Designing a minibinder against a GCR1-like domain

The surface this binder covers is made of helices bearing charged, aliphatic and aromatic side chains, together with neighbouring loops and short strands. It belongs to the transcription activator GCR1-like domain-containing protein of Hericium alpestre. The binder has 63 residues in three helices. All structures here, and all verdicts on whether an edit strengthens binding, weakens it or leaves it alone, come from computation rather than measurement.

Target sequence: MPDPRTKKRDRLLQKYGETCIAHHEWKLVDNQLVLLYALQAVKTVSDIWIEYSIGLNGFLPVHELEENWGPKWRMNISGIKTEWSCRKPVIAIITELVDKPRWSIDLTLRFLQTAYKSYSARGFYEYIKKAKNRREVIERSNSFP

Starting binder: MTPFEKELQREQRQFDRQLKKNGNDVEKVAAMAFAKLEKTASRSFRTAFLGYVLIRLEQIEAQ

Co-folded model of the target and the binder:
């Protein structure tokens, strides 16, 4: 026979729970529940943006986690500070390109897929972390298509 | 604290006040809160608040 306490919890989760949220690990910080997220292994620049803006594989978008909890969503997760430091510059340059006049996320991703086709997510980060290469990406976008 | 956390804390205090007023009937008070929150709050906010509801349920049932 199921525990009656489990039944009330299950009813509350069924009524009010978001399916995608069930995948996150939860941690109590100063009497507030914080949702944690170990960044997923992604291979492409587009997947970095999908993870950030929409959420990947049923998880919350990273931009929501960042806006809501700041660095707390990364607490006590091995290796995550390093991984996040590699994601941020890629997100930043995508954001800058999207903000160009008459540009959009669709045009931005098409540009990057065309002009930097051979770059993995890590490779693209390694390229743009050098300021001259970052400037070259922005300048090259001005003649696209 | 972020503005999100401050608003969540405010909602948590209101939830606790309603529990006291309603004999610690967690499901009743949750229904009242979520009727408002489903119209006004983000999914992230509703999820974090549900976590608090579950913590309070556990505490009440442990008494």
């Amino acid at each position: 026979m199921p525990d009656p306490r489990t039944k009330k919890r299950d009813r509350l989760l069924q009524k009010y729970g978001e399916t995608c949220i069930a995948h996150h690990e939860w941690k109590l910080v100063d009497n507030q529940l914080v949702l944690l997220y170990a960044l997923q292994a992604v291979k492409t620049v587009s997947d970095i943006w999908i993870e950030y803006s929409i959420g990947l594989n049923g998880f919350l978008p990273v931009h929501e986690l960042e806006e809501n909890w700041g660095p707390k969503w990364r607490m006590n997760i091995s290796g995550i500070k390093t991984e996040w430091s590699c994601r941020k510059p890629v997100i930043a340059i995508i954001t800058e390109l999207v903000d160009k006049p008459r540009w959009s996320i669709d045009l931005t991703l098409r540009f990057l897929q065309t002009a930097y086709k051979s770059y993995s997510a890590r490779g693209f980060y390694e390229y743009i972390k050098k300021a001259k290469n970052r400037r070259e990406v922005i300048e090259r976008s001005n003649s696209f298509p | 604290m972020t503005p999100f956390e401050k608003e969540l804390q405010r909602e948590q205090r209101q939830f606790d006040r309603q529990l006291k007023k309603n004999g610690n009937d967690v499901e009743k008070v949750a229904a009242m809160a979520f009727a408002k929150l489903e119209k006004t709050a983000s999914r992230s906010f509703r999820t974090a608040f549900l976590g608090y509801v579950l913590i309070r349920l556990e505490q009440i049932e442990a008494q």

1. What does methionine in place of Ala48, in the binder's third helix, do? Result: Predicted binding is greatly reduced. The alanine rests against the target's Trp69, and methionine keeps that contact while reaching target Leu33 and Leu35. Elsewhere, binder Ile55 meets target Leu28, and binder Glu5 stops packing against target Gln32. Despite its extra contacts, the longer side chain may crowd this spot.

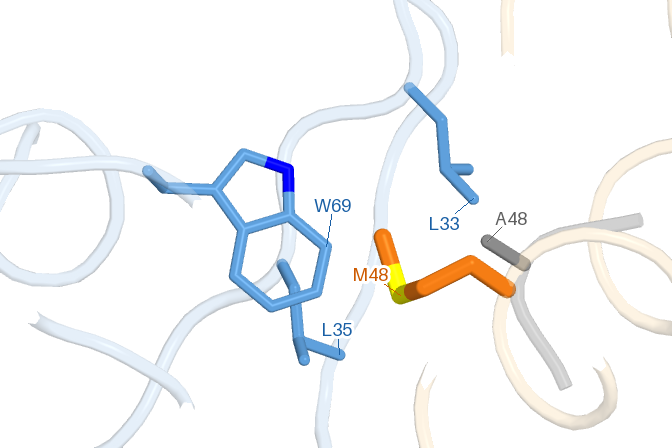
Methionine in place of Ala48, with the old side chain gray, the new one orange, and target Leu33, Leu35 and Trp69 blue. In every panel, a dashed line is a polar contact in that particular model; the discussion ignores those that don't recur across predictions.

2. How does methionine in place of Val53, further along that helix, fare? Result: It is predicted to improve binding, and this variant becomes the running best. Valine grazes the target's Leu12, and methionine only grazes its Tyr16. New packing appears elsewhere, between binder Ala30, Thr47 and Ile55 and target Tyr16, Leu35 and Leu28 respectively, while binder Glu27 leaves target Leu12. The benefit may therefore be indirect.

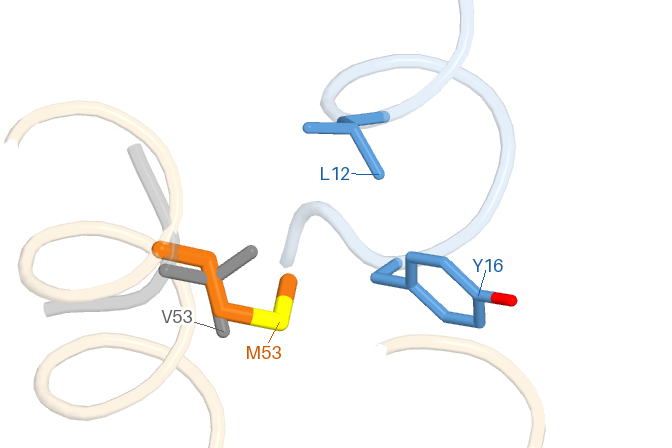
Methionine in place of Val53, beside target Leu12 and Tyr16.

3. What follows from histidine in place of Glu27, in the binder's second helix? Result: The edit is expected to hurt badly. Glutamate forms a salt bridge with the target's Arg11, whereas the histidine variant cannot be placed reliably on the target. Histidine lacks the negative charge, which is a likely cause.

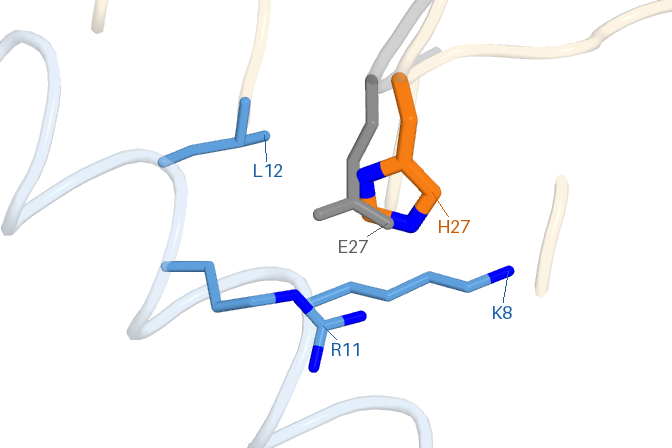
Histidine in place of Glu27, laid onto the earlier pose near target Lys8, Arg11 and Leu12.

4. What about tyrosine in place of Glu27? Result: This is predicted to be strongly deleterious, and no dependable binding arrangement emerges. Tyrosine can form hydrogen bonds, but its bulky, neutral ring is probably a poor substitute for a carboxylate paired with the target's Arg11.

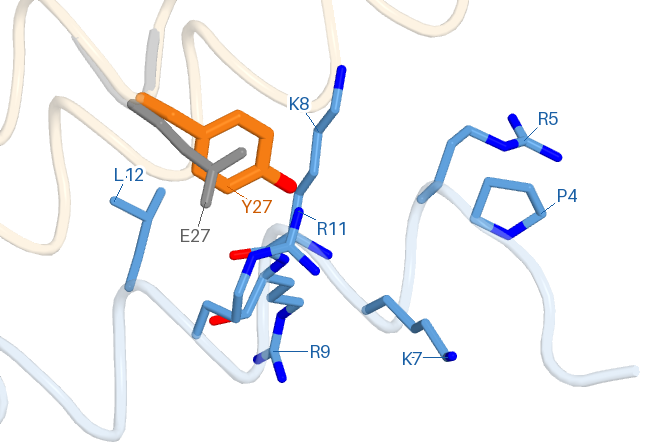
Tyrosine in place of Glu27, overlaid on the earlier pose near target Lys8, Arg9, Arg11 and Leu12.

5. How does the binder respond to glutamine in place of both Glu27 and the third helix's Leu54? Result: Predicted binding falls sharply, and the binder's placement becomes uncertain. One edit neutralizes the partner of target Arg11. The other puts a polar amide where leucine lay against target Arg9, Leu12 and Leu13. Either or both could be responsible.

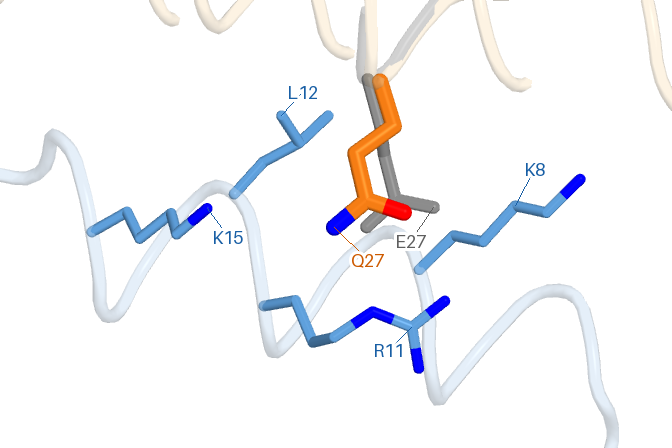
Glutamine in place of Glu27, set on the earlier pose with target Lys8, Arg11, Leu12 and Lys15.

6. What happens with tyrosine in place of Phe4 and asparagine in place of Gln12, both in the binder's first helix? Result: The pair is predicted to impair binding severely. Phenylalanine touches target Asn68 and Trp69, but tyrosine keeps only Asn68. Glutamine hydrogen-bonds to the backbone of target Asn31, while the shorter asparagine just brushes target Gln32. Binder Thr2 also loses its hold on target Asn68. The two edits' effects cannot be separated.

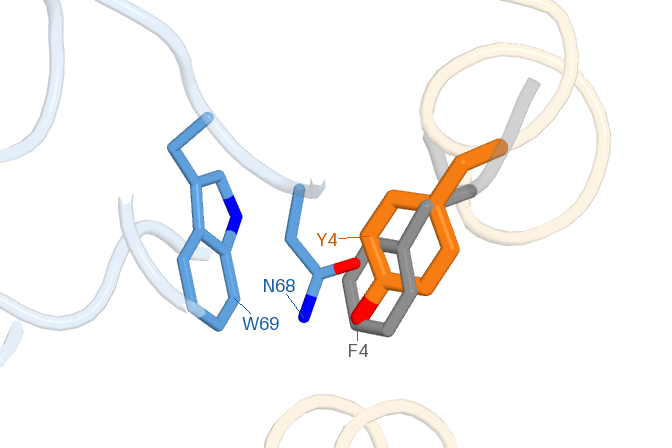
Tyrosine in place of Phe4, beside target Asn68 and Trp69.

7. What comes of leucine in place of both Gln12 and the second helix's Glu38? Result: Predicted binding is much reduced, with no trustworthy model of the complex. A leucine side chain cannot supply glutamine's hydrogen bond to the backbone of target Asn31. Binder Glu38 has no consistent target contact to lose, so suspicion leans toward position 12, though neither edit is isolated.

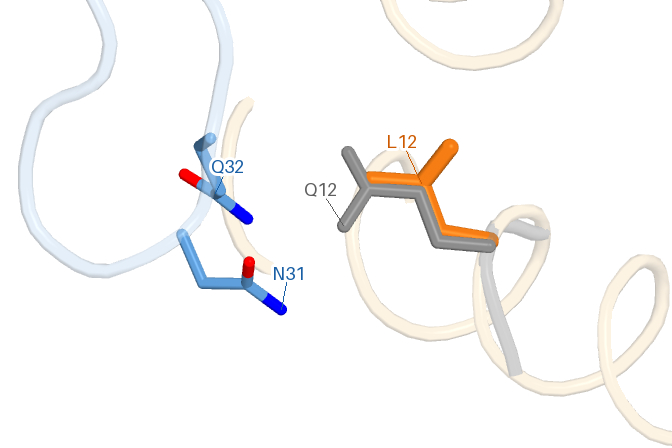
Leucine in place of Gln12, laid onto the earlier pose near target Asn31 and Gln32.

8. How does lysine in place of Ser44, early in the binder's third helix, affect things? Result: It is expected to hurt. Serine hydrogen-bonds to the target's Glu64. Lysine might seem a natural partner for that acid, but it lies against target Asn68 instead, and the binder shifts. Binder Thr47 and Leu50 gain contacts, while binder Thr2 and Phe4 lose theirs with Asn68. A short polar side chain seems to fit better.

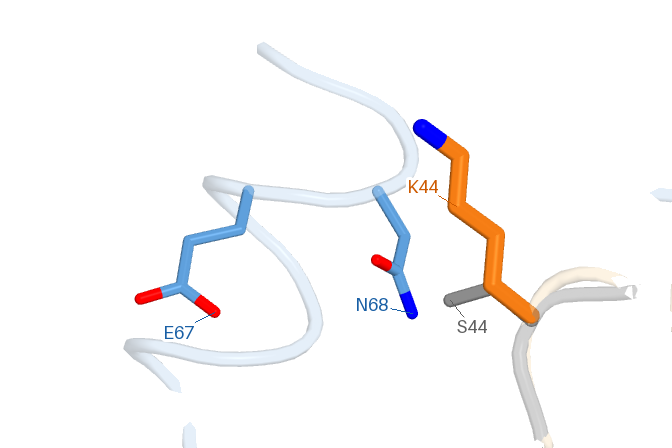
Lysine in place of Ser44 near target Glu67 and Asn68, with the old binder laid onto the new pose.

9. What is the effect of phenylalanine in place of Glu27 with valine in place of the third helix's Ile55? Result: A large loss of binding is predicted, and the variant has no reliable pose. Phenylalanine cannot form the salt bridge to target Arg11, and valine shortens a side chain that touches target Leu28. Given variants 3 and 4, the lost charge could suffice.

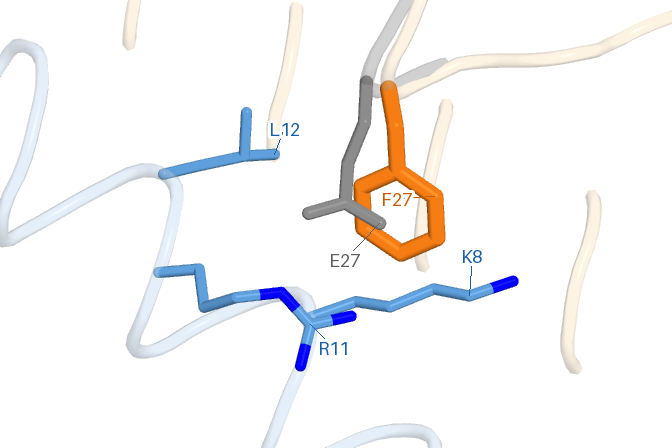
Phenylalanine in place of Glu27, overlaid on the earlier pose with target Lys8, Arg11 and Leu12.

10. How do arginine in place of Glu27 and aspartate in place of Leu54 fare together? Result: They are predicted to be highly deleterious, leaving the binding arrangement unresolved. Arginine would bring a positive charge up to target Arg11, and aspartate would put a charge where leucine meets target Leu12 and Leu13. Repulsion and the cost of burying an acid are both plausible causes.

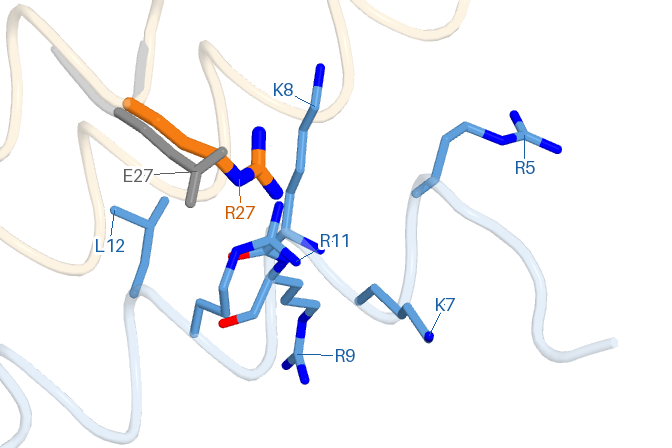
Arginine in place of Glu27, set on the earlier pose near target Lys8, Arg9, Arg11 and Leu12.

11. What does phenylalanine in place of Leu50, midway along the binder's third helix, do? Result: Predicted binding is improved, and the edit joins Met53 in the running best. Leucine contacts the target's Tyr16 and Ile21, whereas phenylalanine spans its Leu12, Leu13, Tyr16, Cys20 and Ala22. The broad ring appears to fill this largely hydrophobic patch more fully. Among other adjustments, binder Ala48 gains target Trp26, while binder Gln12 loses its hydrogen bond to target Asn31.

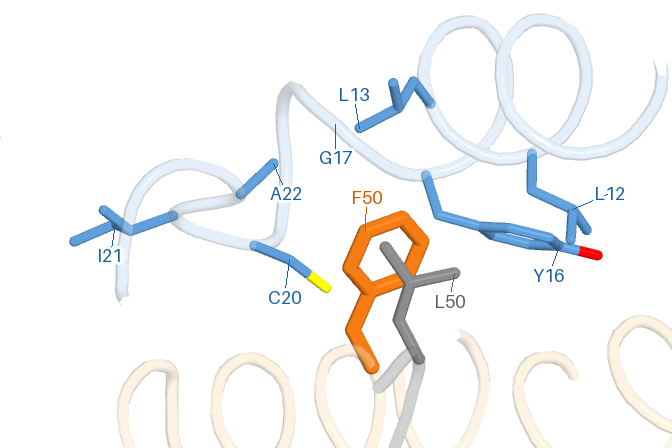
Phenylalanine in place of Leu50, among target Leu12, Leu13, Tyr16, Cys20, Ile21 and Ala22.

12. What about aspartate in place of Glu58, near the end of that helix? Result: The edit is predicted to be roughly neutral and is not kept. Glutamate has no regular partner, while aspartate forms a salt bridge with the target's Arg9. The new pairing may only repay the cost of drawing both charges away from water.

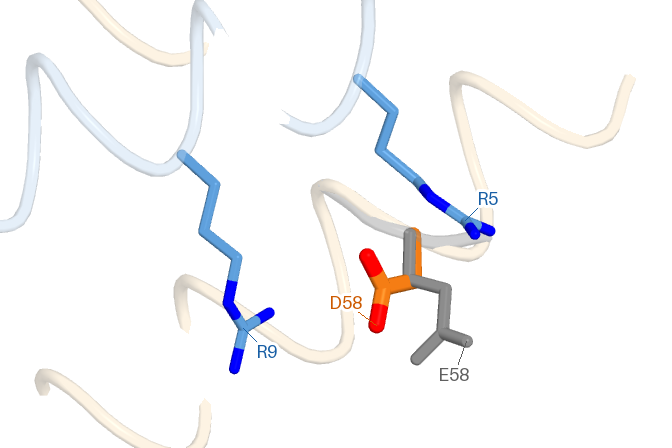
Aspartate in place of Glu58, beside target Arg5 and Arg9.

13. What follows from leucine in place of Met1, at the binder's tip, and proline in place of Glu27? Result: Together they are expected to hurt greatly, and no convincing pose is found. Methionine only skims target Gln32 and Lys72, whereas glutamate pairs with target Arg11 and now touches target Leu12. Proline removes that charge and can distort a helix, making it the likelier cause.

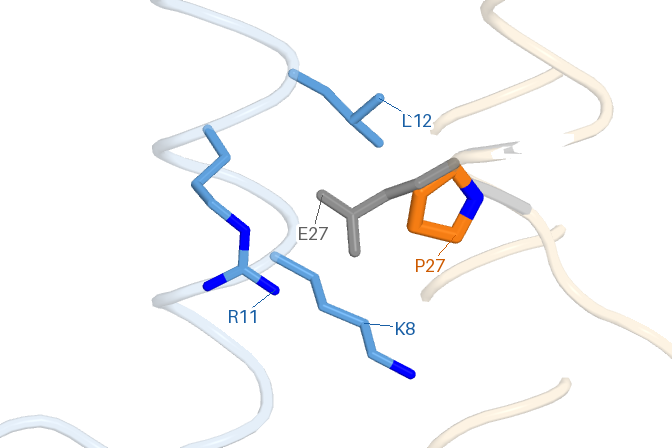
Proline in place of Glu27, laid onto the earlier pose with target Lys8, Arg11 and Leu12.

14. How does the binder respond to histidine in place of the first helix's Glu5 and lysine in place of Glu38? Result: Predicted binding drops steeply. Histidine stays against target Trp69 and hydrogen-bonds to the backbone of target Asn68, but gives up glutamate's salt bridge to target Lys72 and hydrogen bond to target Gln32. Binder Thr2 loses Asn68 and Trp69. Position 38 loses only faint contact with target Tyr16 and Thr19, so position 5 may matter more.

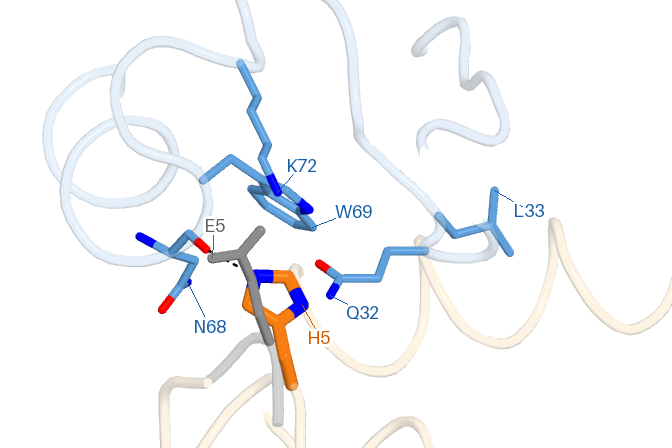
Histidine in place of Glu5, among target Gln32, Leu33, Asn68, Trp69 and Lys72.

15. What comes of leucine in place of Phe4 and serine in place of the third helix's Arg43? Result: The combination is predicted to impair binding heavily. Leucine retains target Asn68 but not Trp69. Arginine lies against target Ile21 and Leu60 and forms a salt bridge with target Glu64, while serine makes no lasting contact. Both smaller side chains give something up, so both may contribute.

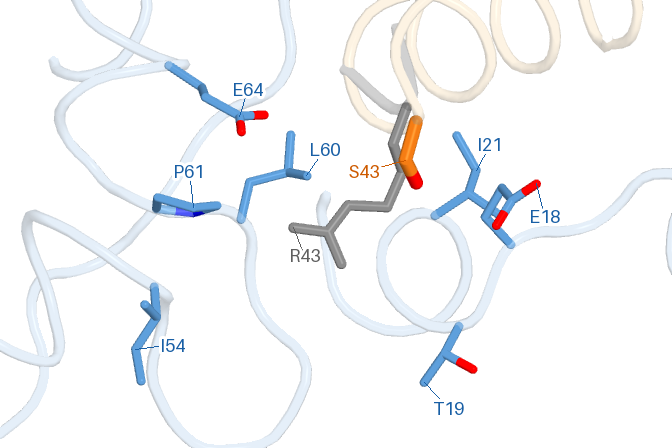
Serine in place of Arg43, near target Ile21, Leu60 and Glu64.

16. What happens with leucine in place of Glu38 and valine in place of Met53? Result: The pair is predicted to be beneficial, and both edits enter the running best. Position 38 still only brushes target Tyr16 and Thr19, and valine touches target Leu12 more lightly than methionine. Binder Ser44 gains a hydrogen bond to target Asn68, while binder Ala30 and Ala31 lose contact with Tyr16. These contacts do not clearly explain the gain, and neither edit can take sole credit.

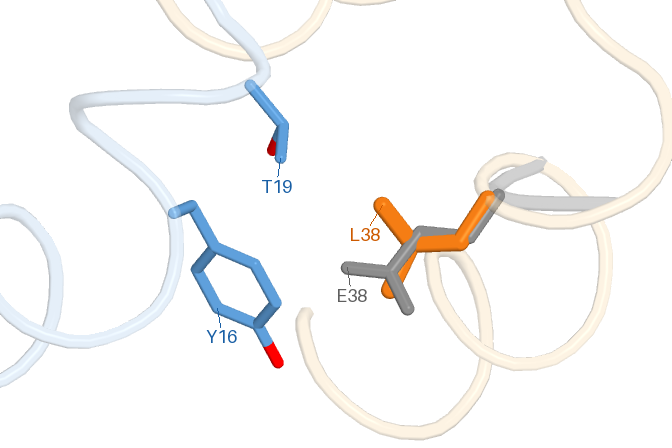
Leucine in place of Glu38, beside target Tyr16 and Thr19.

17. What is the effect of alanine in place of Leu54? Result: Predicted binding is greatly reduced. Leucine sits against the target's Leu12, and with alanine the binder can no longer be positioned with confidence. Alanine suits a helix well, so lost hydrophobic bulk is the likely cause, consistent with the polar replacements in variants 5 and 10.

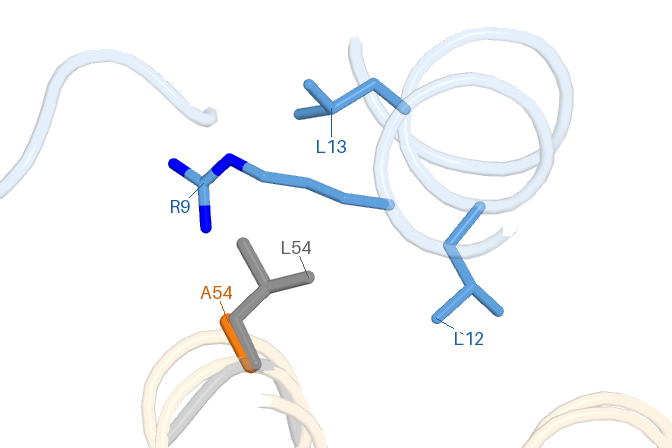
Alanine in place of Leu54, overlaid on the earlier pose with target Arg9, Leu12 and Leu13.

18. How does leucine in place of both the second helix's Phe34 and the third helix's Ala48 fare? Result: This is expected to hurt severely. Position 34 keeps target Tyr16 but loses Cys20. Position 48 keeps target Trp69 and trades Trp26 for Leu35. Binder Thr2, Arg43 and Thr47 also lose some packing. Crowding at position 48 would agree with variant 1, although the missing aromatic ring may matter too.

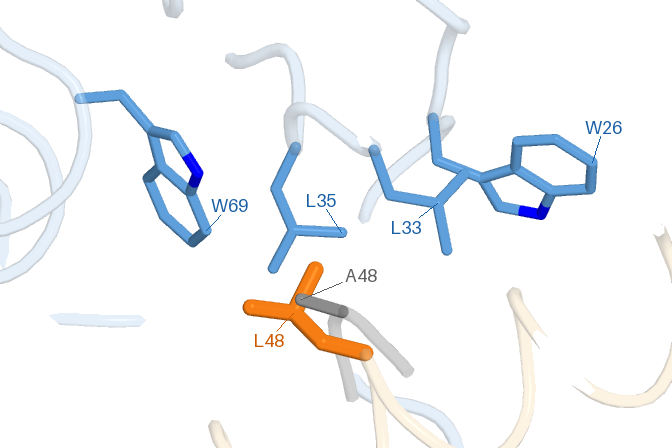
Leucine in place of Ala48, among target Trp26, Leu33, Leu35 and Trp69.

The best design overall is variant 16, which is predicted to bind far better than the start and has a confidently modelled interface. It carries leucine in place of Glu38 and phenylalanine in place of Leu50, with position 53 back at its original valine.

Final binder: MTPFEKELQREQRQFDRQLKKNGNDVEKVAAMAFAKLLKTASRSFRTAFFGYVLIRLEQIEAQ

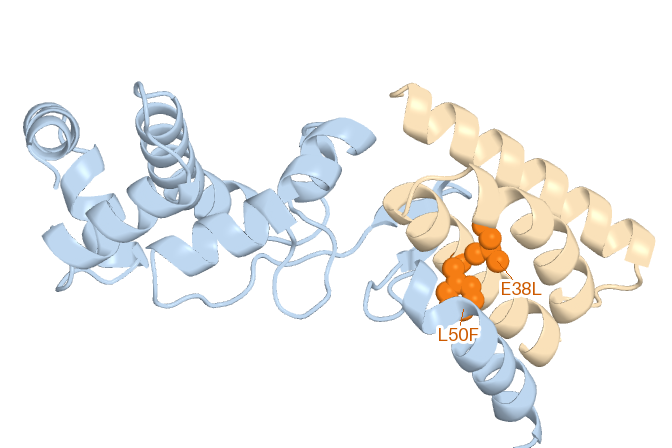
The final complex, with the target pale blue, the binder pale orange, and binder Leu38 and Phe50 as orange spheres.

The predictions favor a binder whose third helix lays hydrophobic side chains of well-matched size against the target. That means phenylalanine at position 50 for the patch around target Leu12, Leu13 and Tyr16, leucine at 54 against target Leu12, and a small alanine at 48 beside target Trp26 and Trp69. Binder Phe4, on target Trp69, and binder Phe34, on target Tyr16, also look worth keeping, though each is changed only alongside another edit.

Around this core, the predictions favor complementary polar groups. The clearest is glutamate at binder position 27, facing target Arg11. Serine at 44 suits target Glu64, and paired edits suggest retaining arginine at 43 for the same acid and glutamate at 5 for target Lys72. Binder positions 38, 53 and 58 appear more flexible in what they accept. The edits to avoid are those that remove the acid at 27, enlarge 48, put a long basic side chain at 44, or make 54 small or polar.